# Nanobody design against a bacterial PIN domain-containing protein

Target: MAQSHLIIDTGPLVAIINRRDQWHEWAVNELSLIQPPLFTCEAVISEAHFLLGRVHNGREALMGLLADRLVQIPWQLSEELDSVRKLLQRYRSVPMSLADACLVRMAEQYSGSKVFTIDGDFRIYRMDRDQIIPAIIPED

Starting nanobody (numbered sequentially, like the target): QVQLVESGGGLVQAGGSLRLSCAASGFTEIPYIMYWYRQAPGKEREWVAAISMINGRTEYADSVKGRFTISRDNAKNTVYLQMNSLKPEDTAVYYCYVLGFGSYWGQGTQVTVSA

This is the structural model for those sequences.
């Protein structure tokens, strides 16, 4: 049976951990409908770790999700550099962050996946052959 | 101090039923999501079911859909797993896992399903 993979961005990851985040309830409600595990990249973890520095026990909670394998990092930037560089150049004017480029590349590689994000820029980004990226994004 | 206590495991014949409980205490606020996982000997832990403590929505692993039901009692911070039509492949230690102000595992309860 094919399993859809969910790829989590920095925004929802921070929102799940930080009860005071404006997107907290939305992110938790969406998470409850997702079959674990969720996938991400180290660039996202680095961003989330930085942002959670002022959240009580936030960094420990983030590392706990990884230790518990609820969130996993199956993907390596070093193996995908050419593709990531092309994405960064293509979306230079947005601009695209490294984390966003990594997530778009992951979505290209993981058939049937969706990107779990707060970032509306994912409506602009395209996968191979100019395809829309399936995503879970809050409504405006 | 956060504590998760599973109960209700035991030995049952194939086709039988068991009801597991996971009682959570020591939380200052209601946890967000409670999960059931299981681990068979020599295998990694695998997800079984989830319930949102906020809105009560549930999800299940394909292997247990239609046979297992997760439910909650928010007043007691307790979740239940009703396991029906049990099969020998359901034999495992069943763990409660809680997400809310960090993440926490229970100690596990053994379920054994004999042919």
């Amino acid at each position: 049976m094919a399993q859809s993979h969910l790829i989590i961005d920095t925004g929802p990851l921070v929102a799940i951990i930080n009860r005071r985040d404006q997107w907290h309830e939305w992110a938790v409600n969406e998470l409850s409908l997702i079959q674990p595990p969720l996938f991400t990249c180290e660039a996202v973890i680095s961003e989330a770790h930085f942002l959670l520095g002022r959240v009580h026990n936030g960094r420990e909670a983030l590392m706990g999700l990884l230790a518990d394998r609820l969130v996993q990092i199956p993907w390596q930037l070093s193996e995908e550099l050419d593709s990531v560089r092309k994405l960064l150049q293509r979306y230079r004017s947005v601009p695209m962050s490294l984390a966003d480029a990594c997530l778009v590349r992951m979505a290209e590689q993981y058939s049937g996946s969706k990107v779990f994000t707060i970032d509306g820029d994912f409506r602009i980004y395209r996968m191979d052959r100019d395809q829309i990226i399936p995503a879970i994004i809050p409504e405006d | 101090q956060v504590q998760l206590v599973e109960s209700g495991g035991g030995l049952v014949q194939a086709g039988g039923s068991l009801r597991l409980s996971c009682a959570a205490s020591g939380f200052t606020e209601i946890p967000y999501i409670m999960y059931w996982y299981r681990q068979a000997p020599g295998k990694e832990r695998e997800w079984v079911a989830a319930i949102s403590m906020i809105n009560g929505r549930t999800e299940y692993a394909d292997s247990v859909k239609g046979r297992f039901t997760i439910s909650r009692d928010n007043a007691k911070n307790t979740v239940y797993l009703q396991m029906n039509s049990l099969k020998p492949e359901d034999t495992a230690v069943y763990y409660c896992y809680v997400l809310g102000f960090g993440s926490y595992w229970g100690q596990g309860t053994q379920v054994t399903v004999s042919a």

All structures and binding effects here are model predictions, untested at the bench.

## p.Ile33Val/p.Ser52Asp/p.Arg57Ser/p.Ser103Thr

In the starting template, binder Ile33 rests against target Val28, Leu31 and Ser32, while Ser52 grazes target Asn29 and Ser32. Binder Arg57 contacts target Leu33, and Ser103 hydrogen-bonds to target Asp68.

The variant shows greatly reduced predicted binding and is dropped. It has no reliable placement on the target, so the loss cannot be traced to one substitution.

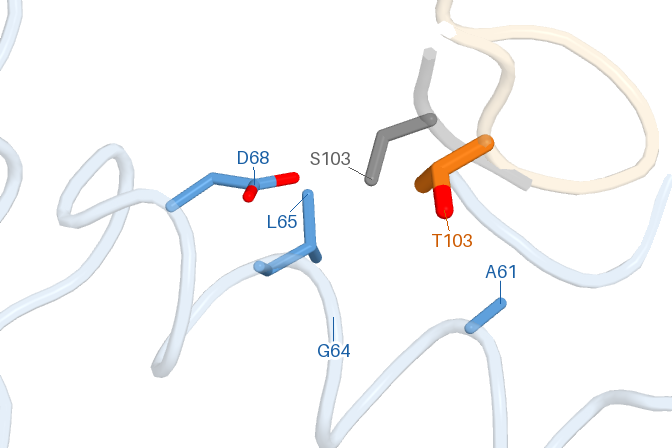
Binder p.Ser103Thr near target Ala61, Gly64, Leu65 and Asp68, with the old side chain gray, the new one orange and the target blue. Each close-up shows one of several predicted models, with close polar atoms joined by dashes; a bond that most other predictions lack is treated as absent in the text.

## p.Tyr35Lys/p.Gly102Asp

Binder Tyr35 lies against target Pro36, and Gly102 skims target Ala61.

Against the template, this variant loses heavily on predicted affinity, and its docking is uncertain. Both substitutions bring charge near nonpolar residues, which may be costly.

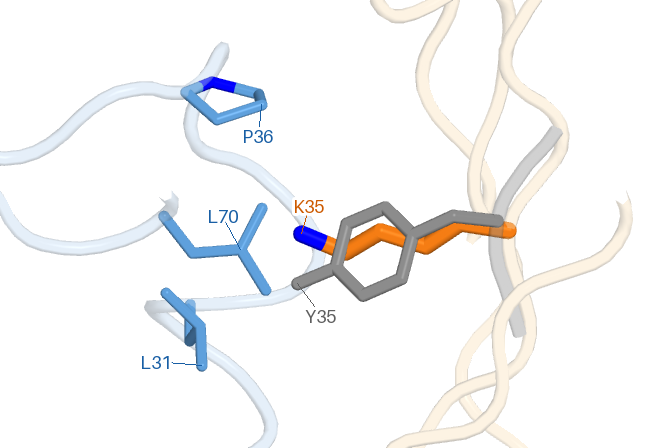
Binder p.Tyr35Lys with target Leu31, Pro36 and Leu70.

## p.Ile33Leu/p.Tyr35Phe

Binder Ile33 covers target Val28, Leu31 and Ser32, and Tyr35 meets target Pro36.

With p.Ile33Leu/p.Tyr35Phe, predicted binding holds steady, and the template stays. Leu33 keeps the same partners, while Phe35 only brushes target Pro36 and Leu70. Binder Tyr32 gains packing and a backbone hydrogen bond with target Ile16, and Ser52 bonds to target Asn29. Preserving side-chain size and nonpolar surface probably makes the pair tolerable.

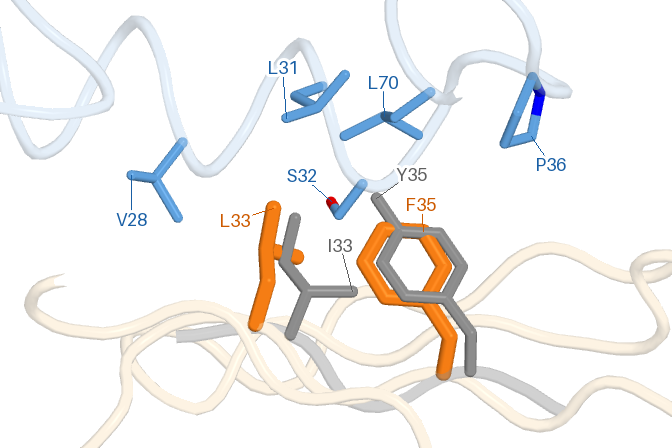
Binder p.Ile33Leu/p.Tyr35Phe with target Val28, Leu31, Ser32, Pro36 and Leu70.

## p.Asn55Gly/p.Ser103Gln

Binder Asn55 in CDR2 hydrogen-bonds to target Asn29, as Ser103 in CDR3 does to target Asp68.

The computed outcome is positive for binding, and the variant becomes the template. Gln103 bonds to the backbone of target Ala61 and lies along Gly64 and Leu65. Gly55 makes no lasting contact, but binder Ser52 now bonds to target Asn29. Broader coverage of the helix may help, though the two substitutions' effects are not separated.

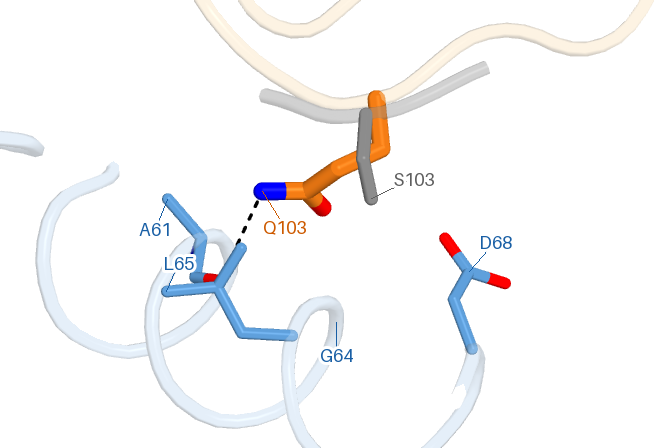
Binder p.Ser103Gln with target Ala61, Gly64, Leu65 and Asp68.

## p.Tyr35Phe/p.Ala50Leu/p.Arg57Val/p.Tyr97Ile

Binder Tyr35 lightly touches target Leu31, Pro36 and Leu70, and Ala50 grazes target Ser32. Binder Arg57 leans on target Asn29 and Leu33, while Tyr97 contacts and hydrogen-bonds to target Asp68.

The variant shows far weaker predicted binding, with no dependable docking, and is discarded. Ile97 cannot supply tyrosine's hydrogen bond, and Leu50 may crowd the interface, but neither is tested alone.

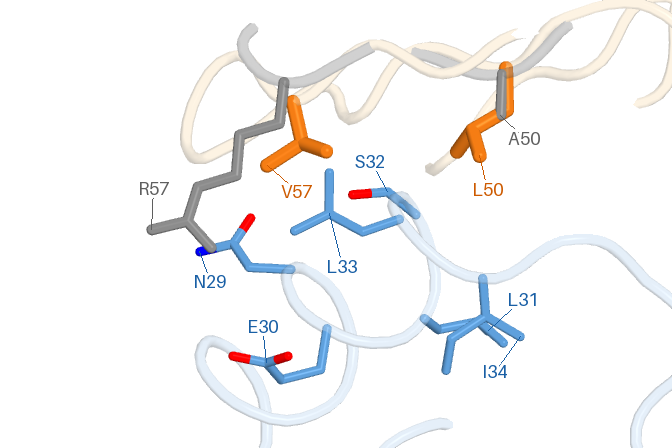
Binder p.Ala50Leu/p.Arg57Val, overlaid on the template's pose, with target Asn29, Ser32 and Leu33.

## p.Glu29Arg/p.Phe101Leu

Binder Glu29 in CDR1 forms a salt bridge with target Arg19. Binder Phe101 has no consistent partner.

Against the template, the variant loses badly on predicted affinity and is not kept. No trustworthy complex emerges. Repulsion between the new arginine and target Arg19 is a likely cause, although Leu101 may contribute.

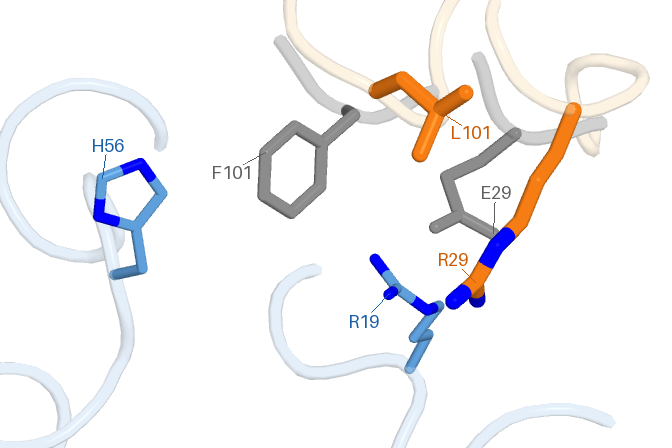
Binder p.Glu29Arg/p.Phe101Leu, overlaid on the template's pose, with target Arg19 and His56.

## p.Gln103Thr

Binder Gln103 bonds to the backbone of target Ala61 and contacts Gly64 and Leu65.

With p.Gln103Thr, predicted binding improves, and this becomes the template. Thr103 hydrogen-bonds to target Asp68 while still touching Leu65. Binder Tyr35 also settles against target Leu70, and Leu99 against target Leu65.

Threonine's hydroxyl and methyl seem suited to an acid beside a nonpolar patch. Its presence in the first round's variant suggests that the other substitutions caused that loss.

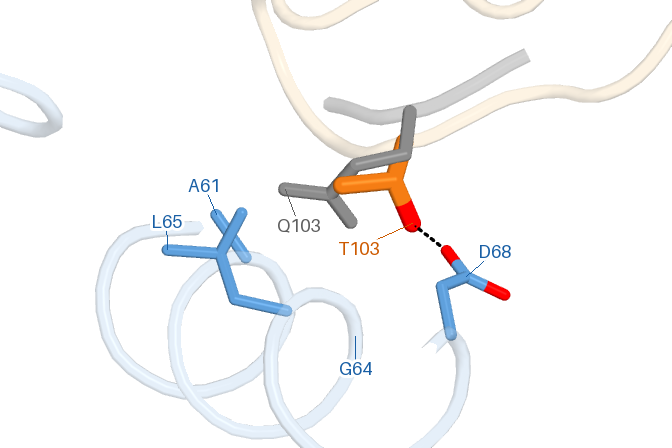
Binder p.Gln103Thr with target Ala61, Gly64, Leu65 and Asp68.

## p.Tyr32Asp

The ring of binder Tyr32 in CDR1 sits against target Arg19, His24 and Val28.

The computed outcome is negative for binding, so Tyr32 stays. Asp32 forms a salt bridge with target Arg19, bonds to His24 and still touches Val28. However, packing of binder Glu29 on target Arg19 and of Tyr35 on target Leu70 disappears, as does Ser52's bond to target Asn29. New polar contacts apparently cannot replace the ring's broad surface.

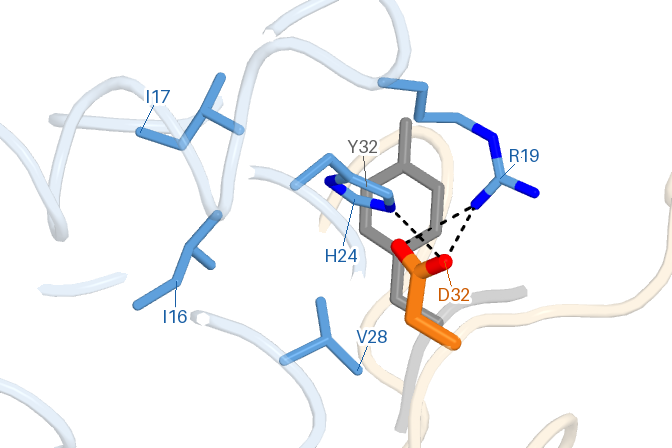
Binder p.Tyr32Asp with target Arg19, His24 and Val28.

## p.Tyr32Met/p.Ile54Gly

Binder Tyr32 spans target Arg19, His24 and Val28, while Ile54 in CDR2 covers target Glu25 and Val28.

The variant shows sharply reduced predicted binding and is set aside. Met32 keeps target His24 and Val28 but leaves Arg19, which binder Phe101 now touches. Gly54 loses contact, binder Gly55 gives up a backbone bond to target Asn29, and Arg57 a salt bridge with target Glu30. Stripping bulk from around target Val28 plausibly loosens CDR2.

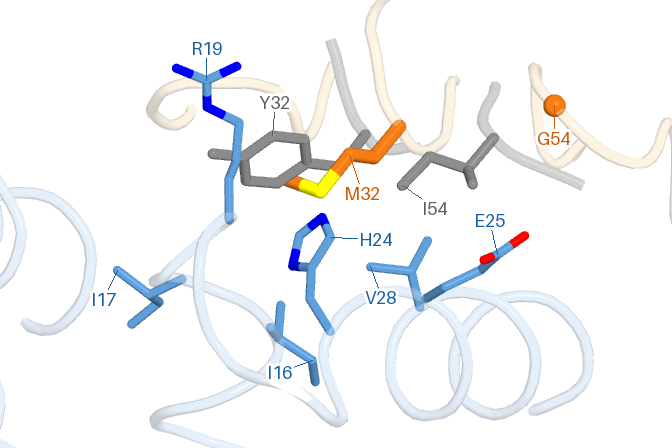
Binder p.Tyr32Met/p.Ile54Gly with target Arg19, His24, Glu25 and Val28.

## p.Tyr32Thr/p.Ser52Leu

Binder Tyr32 contacts target Arg19, His24 and Val28, and Ser52 sits against target Asn29, hydrogen-bonding to it.

Against the template, the variant loses by a wide margin on predicted affinity and is dropped. Thr32 bonds to target Arg19 and touches Val28, and binder Phe101 reaches Arg19 too. Leu52 meets target Val28 and Ser32 instead of Asn29. Binder Ile54 loses its packing and Gly55 its backbone bond, suggesting that leucine displaces CDR2, though losing the ring may also matter.

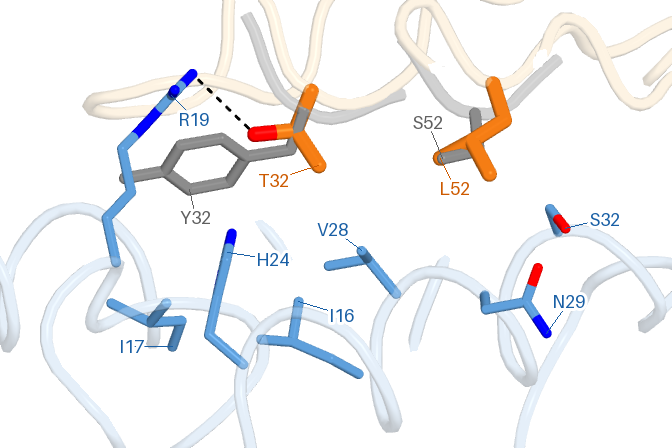
Binder p.Tyr32Thr/p.Ser52Leu with target Arg19, His24, Val28, Asn29 and Ser32.

## p.Tyr32Phe/p.Arg57Lys/p.Thr58Ser/p.Phe101Asp

Binder Tyr32 rests on target Arg19, His24 and Val28. Binder Arg57 contacts target Asn29 and Leu33 and pairs with Glu30. Binder Thr58 skims target Ser32 and Leu33, and Phe101 skims target Arg19 and Asn57.

With these substitutions, predicted binding improves, and all four enter the template. Phe32 keeps tyrosine's partners and adds target Ile17. Asp101 forms a salt bridge with target Arg19 and a backbone hydrogen bond to target Asn57. Lys57 retains the packing without the salt bridge, and Ser58 remains peripheral. Adding an acid near Arg19 while keeping the ring may explain the gain, but no substitution is isolated.

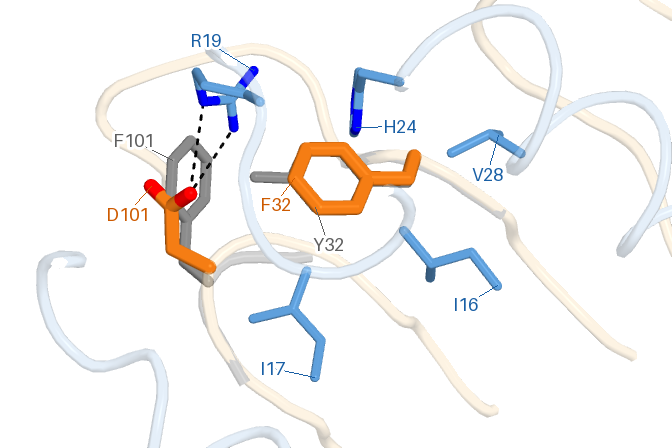
Binder p.Tyr32Phe/p.Phe101Asp with target Ile17, Arg19, His24 and Val28.

## p.Gly55Asn

Binder Gly55 makes a backbone hydrogen bond with target Asn29.

The computed outcome is flat for binding, so Gly55 stays. Binder Asn55 and Ile54 now lie against target Asn29, while Ser52 and Lys57 stop doing so. The contacts seem merely redistributed, suggesting that the earlier p.Asn55Gly/p.Ser103Gln gain owed more to position 103.

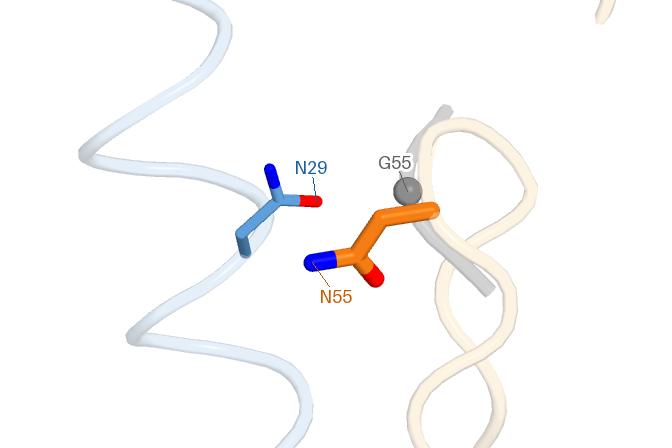
Binder p.Gly55Asn with target Asn29.

## p.Ile33Thr/p.Ser52Asn/p.Glu59Asp/p.Tyr97Asp

Binder Ile33 covers target Val28, Leu31 and Ser32, and Glu59 touches target Leu33. Binder Ser52 and Tyr97 contact and hydrogen-bond to target Asn29 and Asp68, respectively.

The variant shows much weaker predicted binding and is discarded. Its placement is unreliable, so explanations are tentative: Asp97 could repel target Asp68, and Thr33 offers less nonpolar surface.

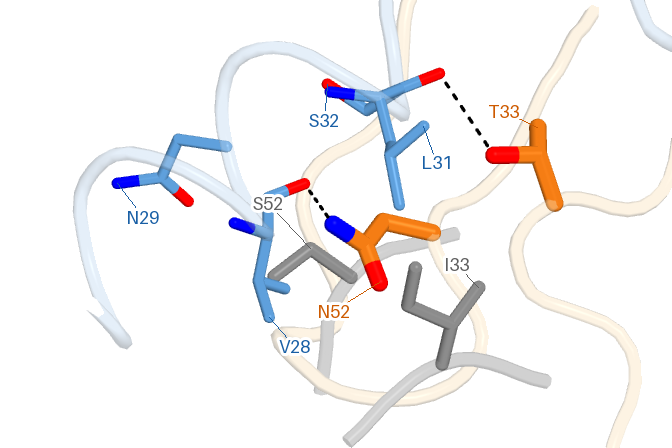
Binder p.Ile33Thr/p.Ser52Asn with target Val28, Asn29, Leu31 and Ser32.

## p.Glu29Asp

Binder Glu29 lies against target Arg19 and forms a salt bridge with it.

Against the template, the variant ties on predicted affinity, and Glu29 stays. Asp29 preserves both interactions, so charge appears to matter more than length here.

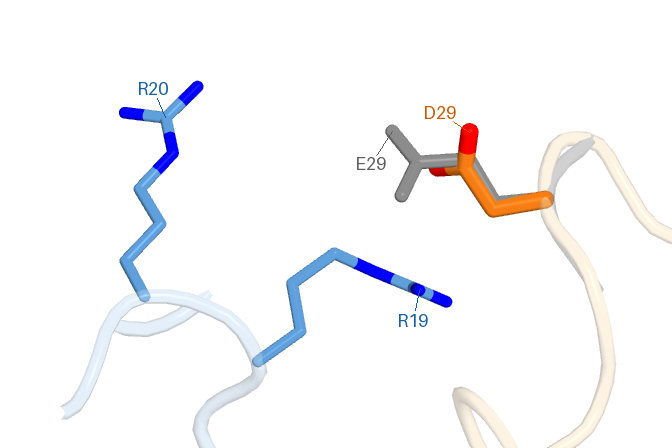
Binder p.Glu29Asp with target Arg19 and Arg20.

## p.Tyr97Ser

Binder Tyr97 in CDR3 rests against target Asp68 and hydrogen-bonds to it.

With p.Tyr97Ser, predicted binding weakens, and the template stands. Ser97 makes no lasting contact, and binder Thr103 slips off target Leu65. Serine's hydroxyl presumably cannot reach far enough to replace tyrosine's.

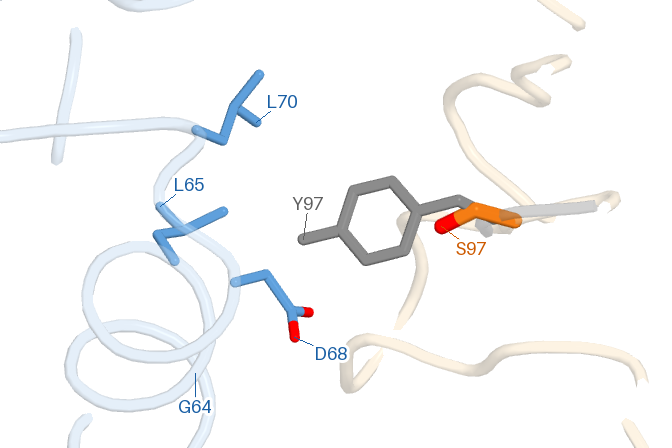
Binder p.Tyr97Ser with target Gly64, Leu65, Asp68 and Leu70.

## The resulting design

The best design carries p.Tyr32Phe/p.Asn55Gly/p.Arg57Lys/p.Thr58Ser/p.Phe101Asp/p.Ser103Thr. It is predicted to bind far better than the start, with a confidently modelled interface.

Final sequence: QVQLVESGGGLVQAGGSLRLSCAASGFTEIPFIMYWYRQAPGKEREWVAAISMIGGKSEYADSVKGRFTISRDNAKNTVYLQMNSLKPEDTAVYYCYVLGDGTYWGQGTQVTVSA

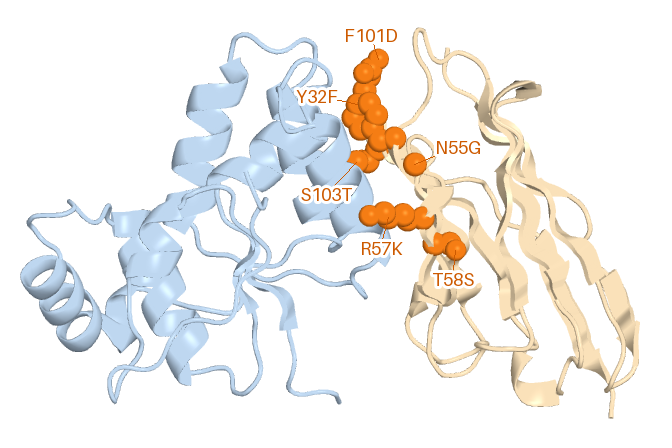
The whole final complex, with the target pale blue, the binder pale orange and side chains differing from the start as orange spheres.

## What the target wants

Around target Arg19, the predictions favor an acid at binder position 29, either Glu or Asp, and an aromatic ring at 32. The best design adds Asp101, though its individual contribution is unknown.

Along the target helix from His24 to Leu33, they favor nonpolar bulk at binder positions 33 and 54, and small, polar Ser52 facing target Asn29. Position 55 accepts Gly or Asn. Binder Tyr35 and Trp47 cover target Leu70 and Pro36, respectively.

At target Asp68, they favor hydrogen-bond donors that also pack: binder Tyr97 and Thr103, alongside the unvaried Trp105.

The clearest substitutions to avoid are Asp at binder position 32 and Ser at 97, each predicted to weaken binding on its own. Evidence from combined substitutions also argues against a positive charge at 29, charges at 35 and 102, bulk at 52 and glycine at 54.